Student: The target is an XRE family transcriptional regulator from Desulfomicrobium: MSPKKTSAHDLPGSPAANLERLGRNIRAARKLRALSMQDLAARTMTTRETIRRLENGHPGVSLGVLAHVLWVLQLDDQLGGMASLESDPVGRAMAVSRLPRRVTTEVSDDLDF

The starting binder is an antibody Fv, numbered sequentially along each chain: VH: DVQLQESGPGLVKPSQSLSLTCTVTGYSITSGHLWNWIRQFPGNELEWMGYIDAKGETYYNPSLKSRISITRDTSKNQFFLQLNPVTTEDTATYYCARDELRSGTLAYWGQGTLVTVSA VL: DIKMTQSPSLMSASPGEKVTMTCSASSSVLNVYWYQQKPRSSPKPWIYLTSNLASGVPARFSGSGSGTSYSLTISSMEAEDAATYYCQQKSDSLITFGAGTKLEIK

Computed backbone of the complex, before any changes:
């Protein structure tokens, strides 16, 4: 009987691959800005080893470190756009299905919330 | 507002140690940014000496690495330069400055303190 | 070690003249920073990341360049612009400065 997986680091293949891709993108962005891993670590209040783990897509790196790194690289606006309604066709569809249809000659009290 | 101010002896003898203090007000040196020492020689040439980061880790100009030490006292919000041993070629105006994390600009400088190395 | 060479070492300009000074790197760099220094004062940030004006810098200033060749331009000289301008590069955490261009008002 296999033990139950309880670690937050046990990712399905697709999320793991996306983290590895994110890590490679961060490494490229850092190098394009002529920042060493030590320099980026100094600017983000972390260690060079943590930067290395982030750039390798390690799932155990904190969200706080990721956000701080993106902020130094001037890419943190990308975080604020993730999971937005604008980027979520399913959420948009569900939101539209819950709105009452507008009636051209009446004012509905149901929409005065 | 953020202010940096250098202090220390203005005269040091050759072969001895130069020790300077940068006192920071308006921002905690443990909260972010890079805390630098820069010097300006009598011919006006500028040289970056090194920094201490918000975690207390240091990075030095390789030309000075055998002689320089940058440390801090977080309870007083101060960081320090030690250069040992010194020669007359170390005569300069010494500045402390804050390196801004995003822009990489040395945005805030102290007023500078002249250190003369003379027998 | 990347050497930064500024040219000219000294120049003067009349009010209203266009001023351009240059900064050359011994090998390619990604960006250059500029600092203004007046007598008995510490350097002040002026231009960062090649072309961005620091806070409070008049719009008549601009920076440009890439690779090994960078410049600072004043579209119309004013008396308050008389100062020494230093360029600076940052590569792999190593900072080096040019020797400065002293700009005087005629």

How does it sit?

Tutor: Heavy-chain CDR-H3 meets target R43, W71, Q74 and D76, CDR-H2 lies along Q38, A42, M45 and T46, and light-chain CDR-L1 touches A34. All structures and binding effects here are predictions; none of these binders has been made or tested.

Student: Taking that as the incumbent, what do heavy-chain D53→N and Y59→S do?

Tutor: Predicted binding is weaker. The incumbent rests D53 against target A42 and Y59 against Q38. Serine may be too short to replace the ring, but the mutant's placement is uncertain.

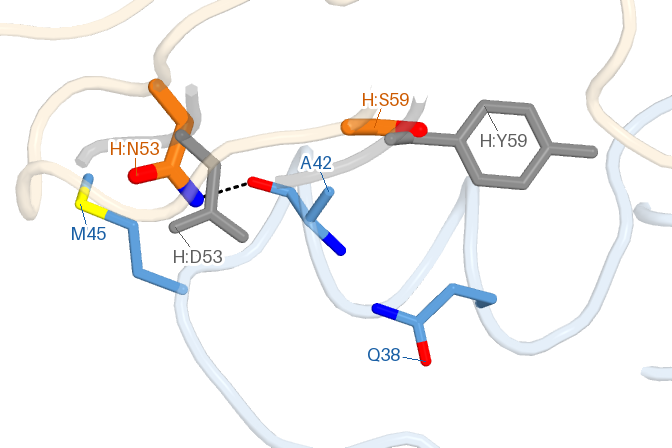
Heavy-chain D53→N and Y59→S near target Q38, A42 and M45, with old side chains gray, new ones orange and target residues blue. In every panel, a dashed line is a polar contact in that particular model; the text goes by what most predictions agree on, which may be fewer bonds.

Student: And heavy-chain S31→T with R102→L?

Tutor: That ranks far lower, with no reliable docking. S31 only grazes target M45, but R102 forms a salt bridge with D76 and hydrogen-bonds to the W71 backbone. Leucine's side chain can do neither, making it the likelier cause.

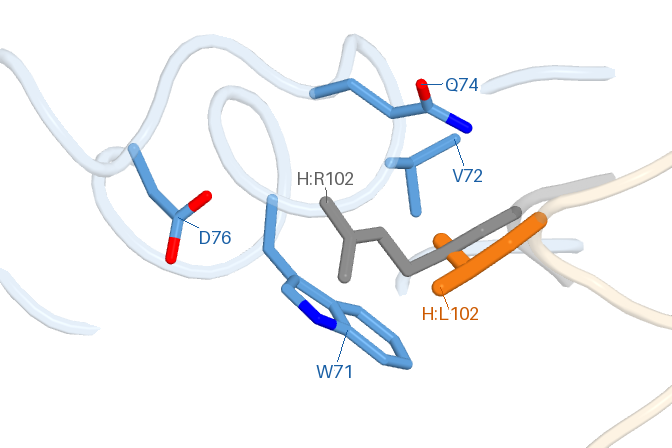
Heavy-chain R102→L near target W71, Q74 and D76.

Student: What about heavy-chain L34→D, L101→E and R102→F?

Tutor: They are predicted to be strongly deleterious, and the pose is unresolved. Acids replace leucines that lay against target A42, R43 and W71, plausibly a poor trade on nonpolar surfaces, and D76 loses its partner.

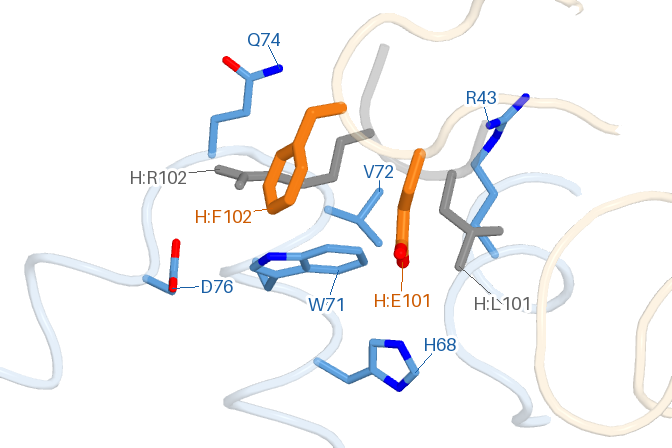
Heavy-chain L101→E and R102→F, overlaid on the incumbent's pose, near target R43, W71 and D76.

Student: Heavy-chain S31→R, K55→L and E100→W?

Tutor: The mutant underperforms badly in silico. Leucine cannot copy K55's hydrogen bond to the target T46 backbone, and tryptophan might disturb E100's backbone bond to R43. Without a dependable structure, that remains conjecture.

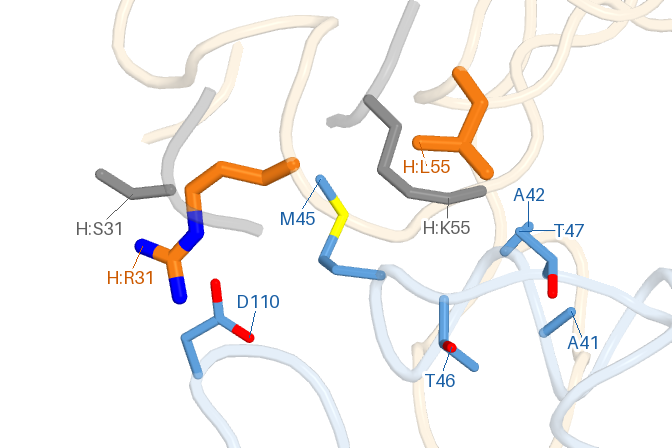
Heavy-chain K55→L and S31→R near target A42, M45 and T46.

Student: How does heavy-chain R102→S fare with light-chain D92→G and S93→P?

Tutor: It is predicted to bind much more weakly, in no settled orientation. The light-chain residues only brushed target S36 and D39, so losing the arginine is my main suspect, though glycine and proline could reshape CDR-L3.

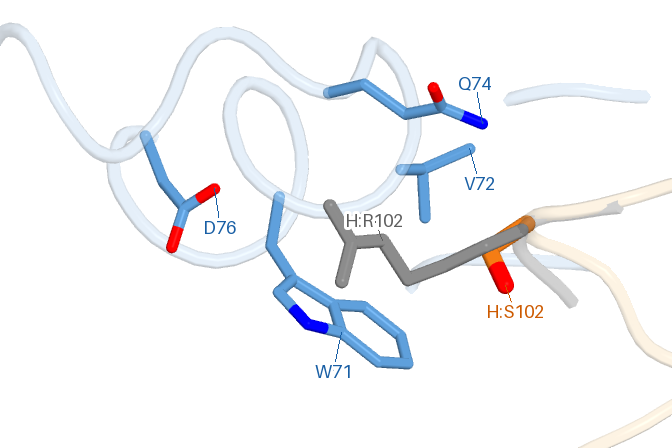
Heavy-chain R102→S, overlaid on the incumbent's pose, near target W71, Q74 and D76.

Student: Suppose we combine heavy-chain L101→M and light-chain L30→S.

Tutor: Predicted binding is stronger, and this becomes the incumbent. Flexible, nonpolar methionine keeps leucine's contacts with target R43 and W71. Serine trades contact with A34 for a hydrogen bond to the R33 backbone. Light-chain D92 gains a backbone bond to A34, while heavy-chain Y59 leaves Q38. The new bonds may explain the gain, but neither substitution is isolated.

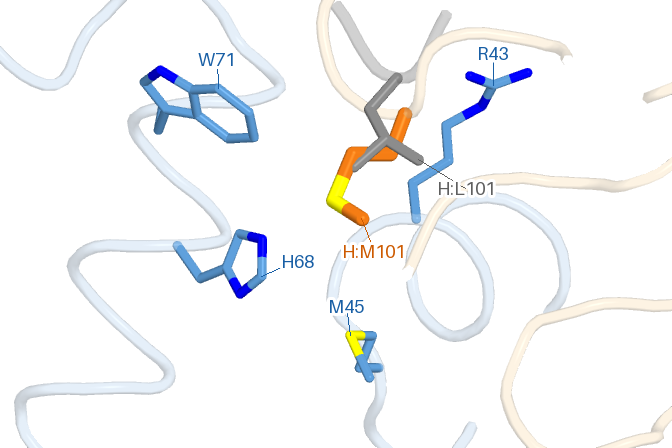
Heavy-chain L101→M near target R43, M45 and W71.

Student: Then heavy-chain K55→F with light-chain S30→N and S91→I?

Tutor: This ranks lower. Phenylalanine lies against target M45 and T46, and isoleucine against A34, but the hydrogen bonds from positions 55 and 30 to the T46 and R33 backbones vanish. Extra nonpolar contact apparently fails to compensate.

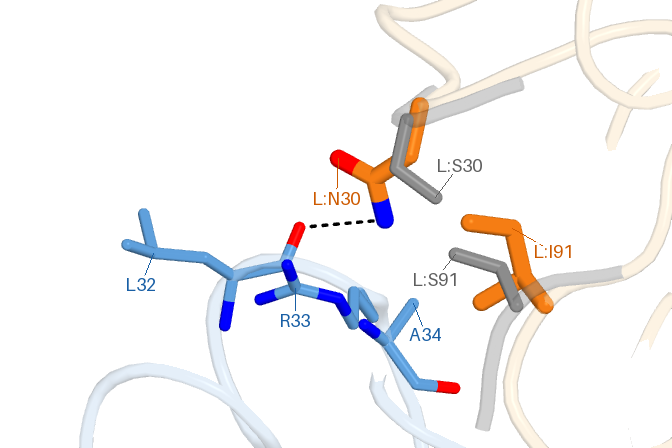
Light-chain S30→N and S91→I near target L32, R33 and A34.

Student: What happens with heavy-chain G32→Y and Y51→H?

Tutor: Predicted binding is far weaker, with no trustworthy pose. G32 only skimmed target M45, and Y51 skimmed D39 and A42, which explains little. Tyrosine may crowd the space glycine left.

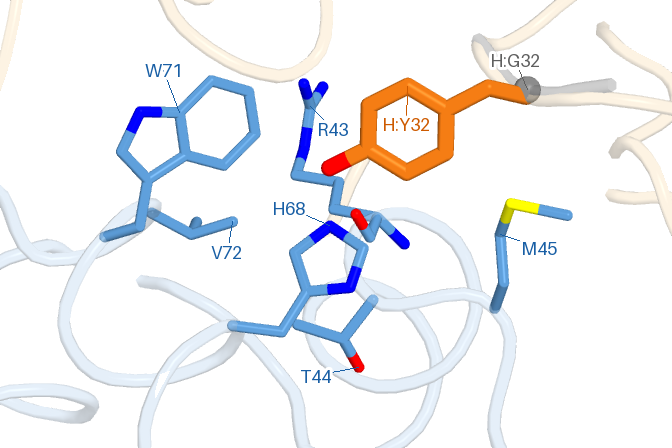
Heavy-chain G32→Y, overlaid on the incumbent's pose, near target R43, M45 and H68.

Student: And light-chain S30→D with S93→V?

Tutor: The pair ranks much lower and cannot be placed reliably. The serines hydrogen-bonded to the target R33 backbone and S36. Valine has no polar group, and aspartate may suit backbone carbonyls poorly.

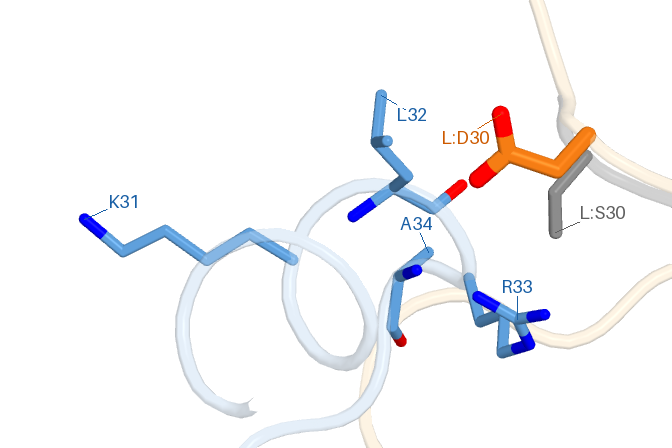
Light-chain S30→D, overlaid on the incumbent's pose, near target K31, L32 and R33.

Student: Heavy-chain G104→F, plus light-chain N31→T and S93→D?

Tutor: This outperforms the incumbent in silico and replaces it. Where glycine hardly reached target R43, phenylalanine nestles among R33, L35, R43 and V72. Heavy-chain R102 adds V72 contact and a backbone bond to Q74, and Y59 regains Q38. Light-chain T31 makes only glancing contact and D93 keeps the S36 bond, while S30 and D92 lose theirs. Filling that hollow probably helps, though the substitutions share the credit.

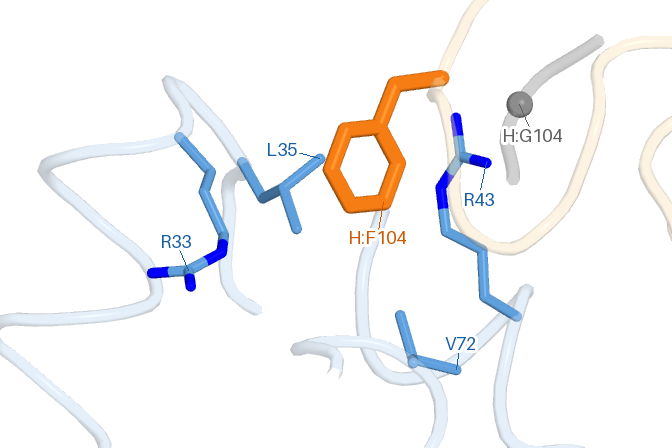
Heavy-chain G104→F near target R33, L35, R43 and V72.

Student: What of heavy-chain D53→M and M101→D?

Tutor: They are predicted to be severely deleterious. M53 adds target Q38 to its A42 contact, but D101 loses the backbone bond to R43 and puts a charge against W71. Heavy-chain L34 and Y59 also disengage, suggesting a wider loosening.

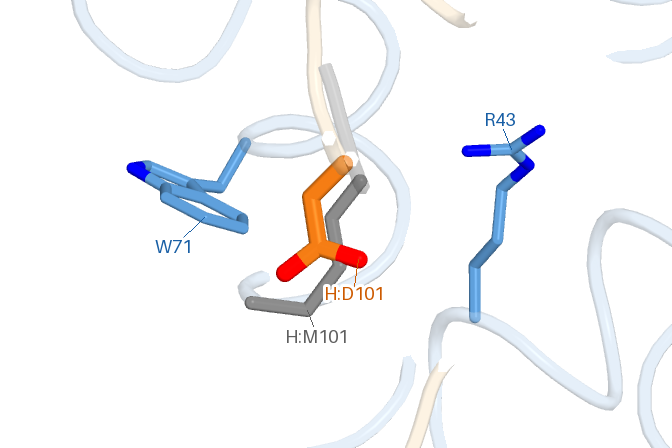
Heavy-chain M101→D near target R43 and W71.

Student: Heavy-chain D53→F with Y59→H?

Tutor: That underperforms in silico. Phenylalanine touches target A42 as aspartate did, while the shorter histidine loses tyrosine's hydrogen bond and contact with Q38. Heavy-chain K55's bond to T46 and light-chain K90's salt bridge with D39 also go, perhaps compounding the loss.

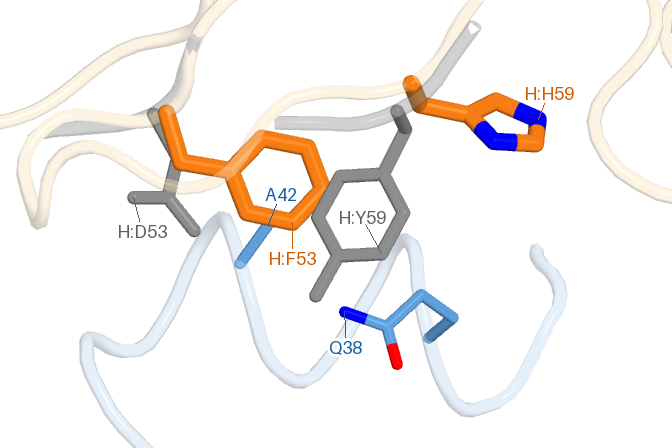
Heavy-chain D53→F and Y59→H near target Q38 and A42.

Student: How about heavy-chain G32→P, L34→Q and S103→E?

Tutor: The mutant is predicted to bind more tightly and becomes the incumbent. Glycine had no steady contact; proline sits against target R43 and M45 and may stiffen CDR-H1. Glutamine gives up leucine's A42 and R43 contacts but hydrogen-bonds to D39, which its amide suits. E103 merely brushes Q74, and heavy-chain D53 and K55 ease off A42 and M45. No single substitution can claim the gain.

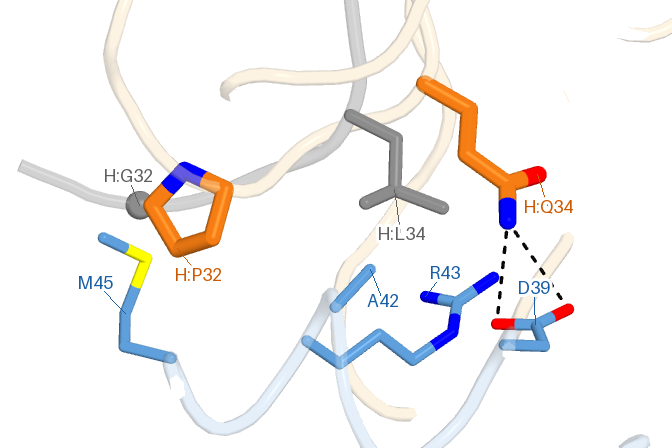
Heavy-chain L34→Q and G32→P near target D39, A42, R43 and M45.

Student: And heavy-chain P32→Y with light-chain L49→F and D93→E?

Tutor: Predicted binding is much weaker. Tyrosine keeps target M45 but exchanges R43 for H68. F49 still touches R33, and E93 still bonds to S36, near the like-charged D39. These modest shifts hardly explain the drop, though both mutants with tyrosine at 32 fare badly.

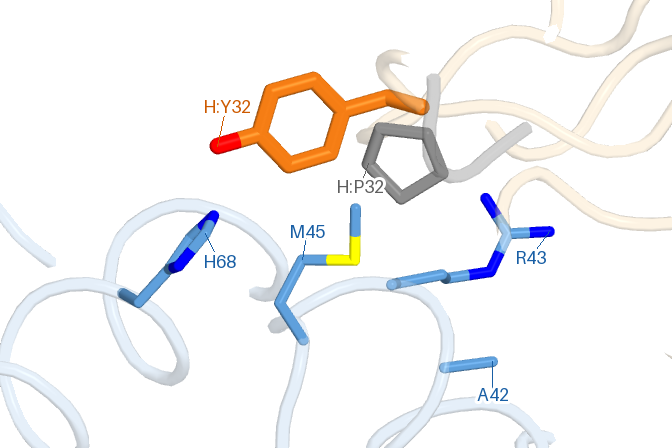
Heavy-chain P32→Y near target R43, M45 and H68.

Student: What do heavy-chain D53→N, Y59→H and M101→Y do?

Tutor: They rank lower. Position 53 still grazes target A42, and 59 loses its faint touch on Q38. Tyrosine at 101 retains W71 and the backbone bond to R43 but no longer lies against that arginine, perhaps because a ring adapts less readily than methionine.

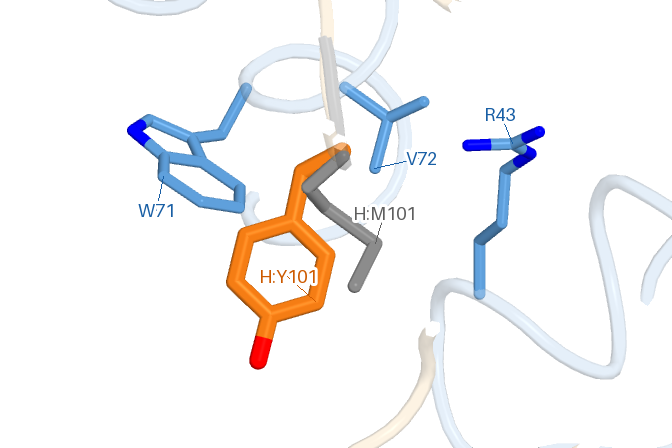
Heavy-chain M101→Y near target R43, W71 and V72.

Student: Heavy-chain K55→H and F104→M?

Tutor: Together they are predicted to be deleterious. Position 55 trades a light touch on target T46 for A42, which heavy-chain D53 also regains. Methionine keeps R33 and L35 but loses R43 and V72, suggesting that the broad ring fills the hollow better.

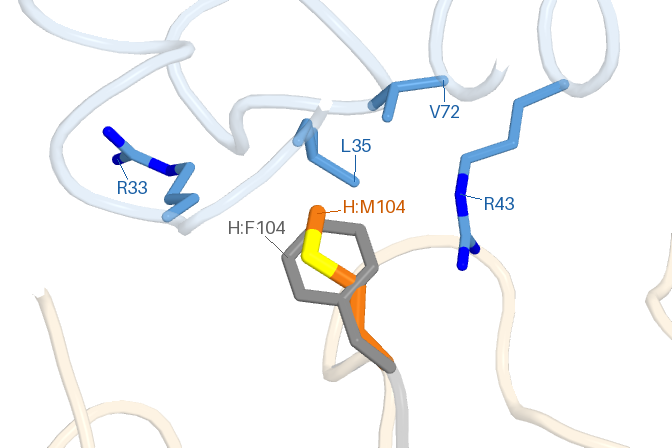
Heavy-chain F104→M near target R33, L35, R43 and V72.

Student: What about heavy-chain P32→N with light-chain Y33→D and L49→E?

Tutor: This underperforms heavily in silico, with uncertain docking. Proline's fit against target R43 and M45 is given up. Acids might seem to suit R33, which Y33 grazed and L49 leaned on, but an arginine's stem can favor nonpolar neighbors.

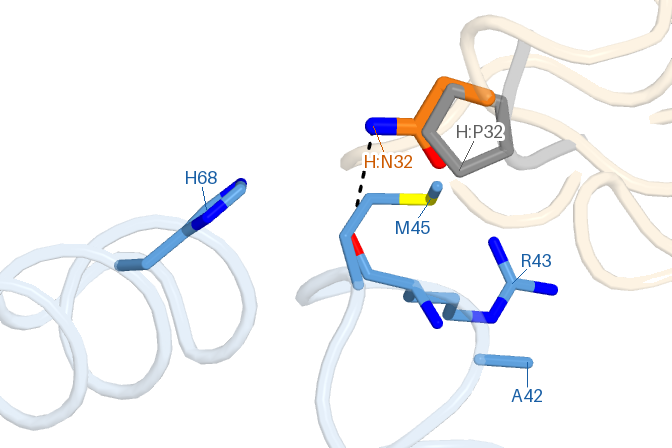
Heavy-chain P32→N near target A42, R43 and M45.

Student: And heavy-chain K55→L, M101→E and R102→F?

Tutor: That ranks far lower, without a credible pose. K55 scarcely touched target T46, so the likelier costs are an acid beside W71 and the loss of R102's salt bridge to D76.

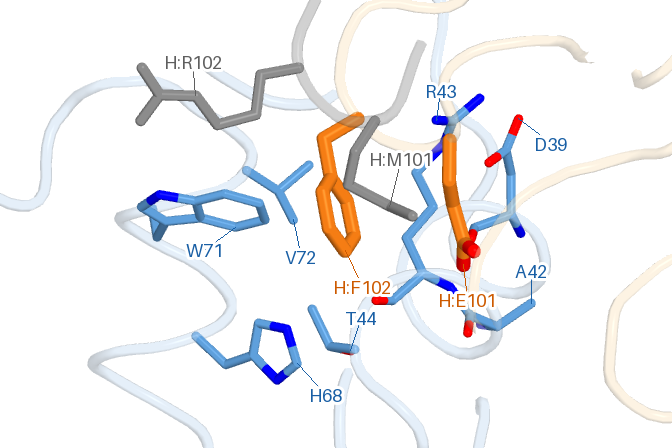
Heavy-chain R102→F and M101→E, overlaid on the incumbent's pose, near target R43, W71 and V72.

Student: Which design is best overall?

Tutor: The one carrying heavy-chain G32→P, L34→Q, L101→M, S103→E and G104→F with light-chain L30→S, N31→T and S93→D. It ranks far above the start, and its interface is confidently predicted.

Its sequence is: VH: DVQLQESGPGLVKPSQSLSLTCTVTGYSITSPHQWNWIRQFPGNELEWMGYIDAKGETYYNPSLKSRISITRDTSKNQFFLQLNPVTTEDTATYYCARDEMREFTLAYWGQGTLVTVSA VL: DIKMTQSPSLMSASPGEKVTMTCSASSSVSTVYWYQQKPRSSPKPWIYLTSNLASGVPARFSGSGSGTSYSLTISSMEAEDAATYYCQQKSDDLITFGAGTKLEIK

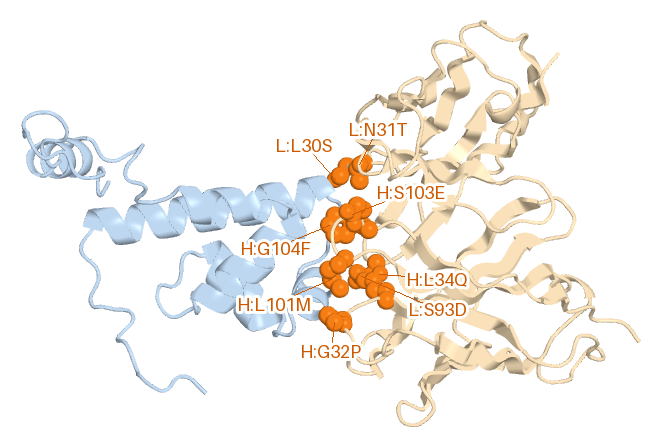
The final complex, with the target pale blue, the binder pale orange and side chains that differ from the start as orange spheres.

Student: So what does this target want?

Tutor: The predictions favor a CDR-H3 built around target R43 and W71. On the heavy chain, that means an acid at 99 pairing with R43, backbone bonds to it from 100 and 101, a flexible nonpolar side chain at 101, arginine at 102 for W71, Q74 and D76, and an aromatic ring at 104 between R33, L35, R43 and V72. Compact P32 suits M45, and polar Q34 suits D39.

On the light chain, they favor small, polar S30, which ends up bonded to the target K31 backbone, L49 against R33, K90 pairing with D39, and a hydrogen-bonding residue at 93 for S36.

On the heavy chain, avoid replacing R102, putting acids at 101 or tyrosine at 32, and changing D53 and Y59 together. Because substitutions always come in groups, these preferences are inferences from recurring patterns and modelled contacts.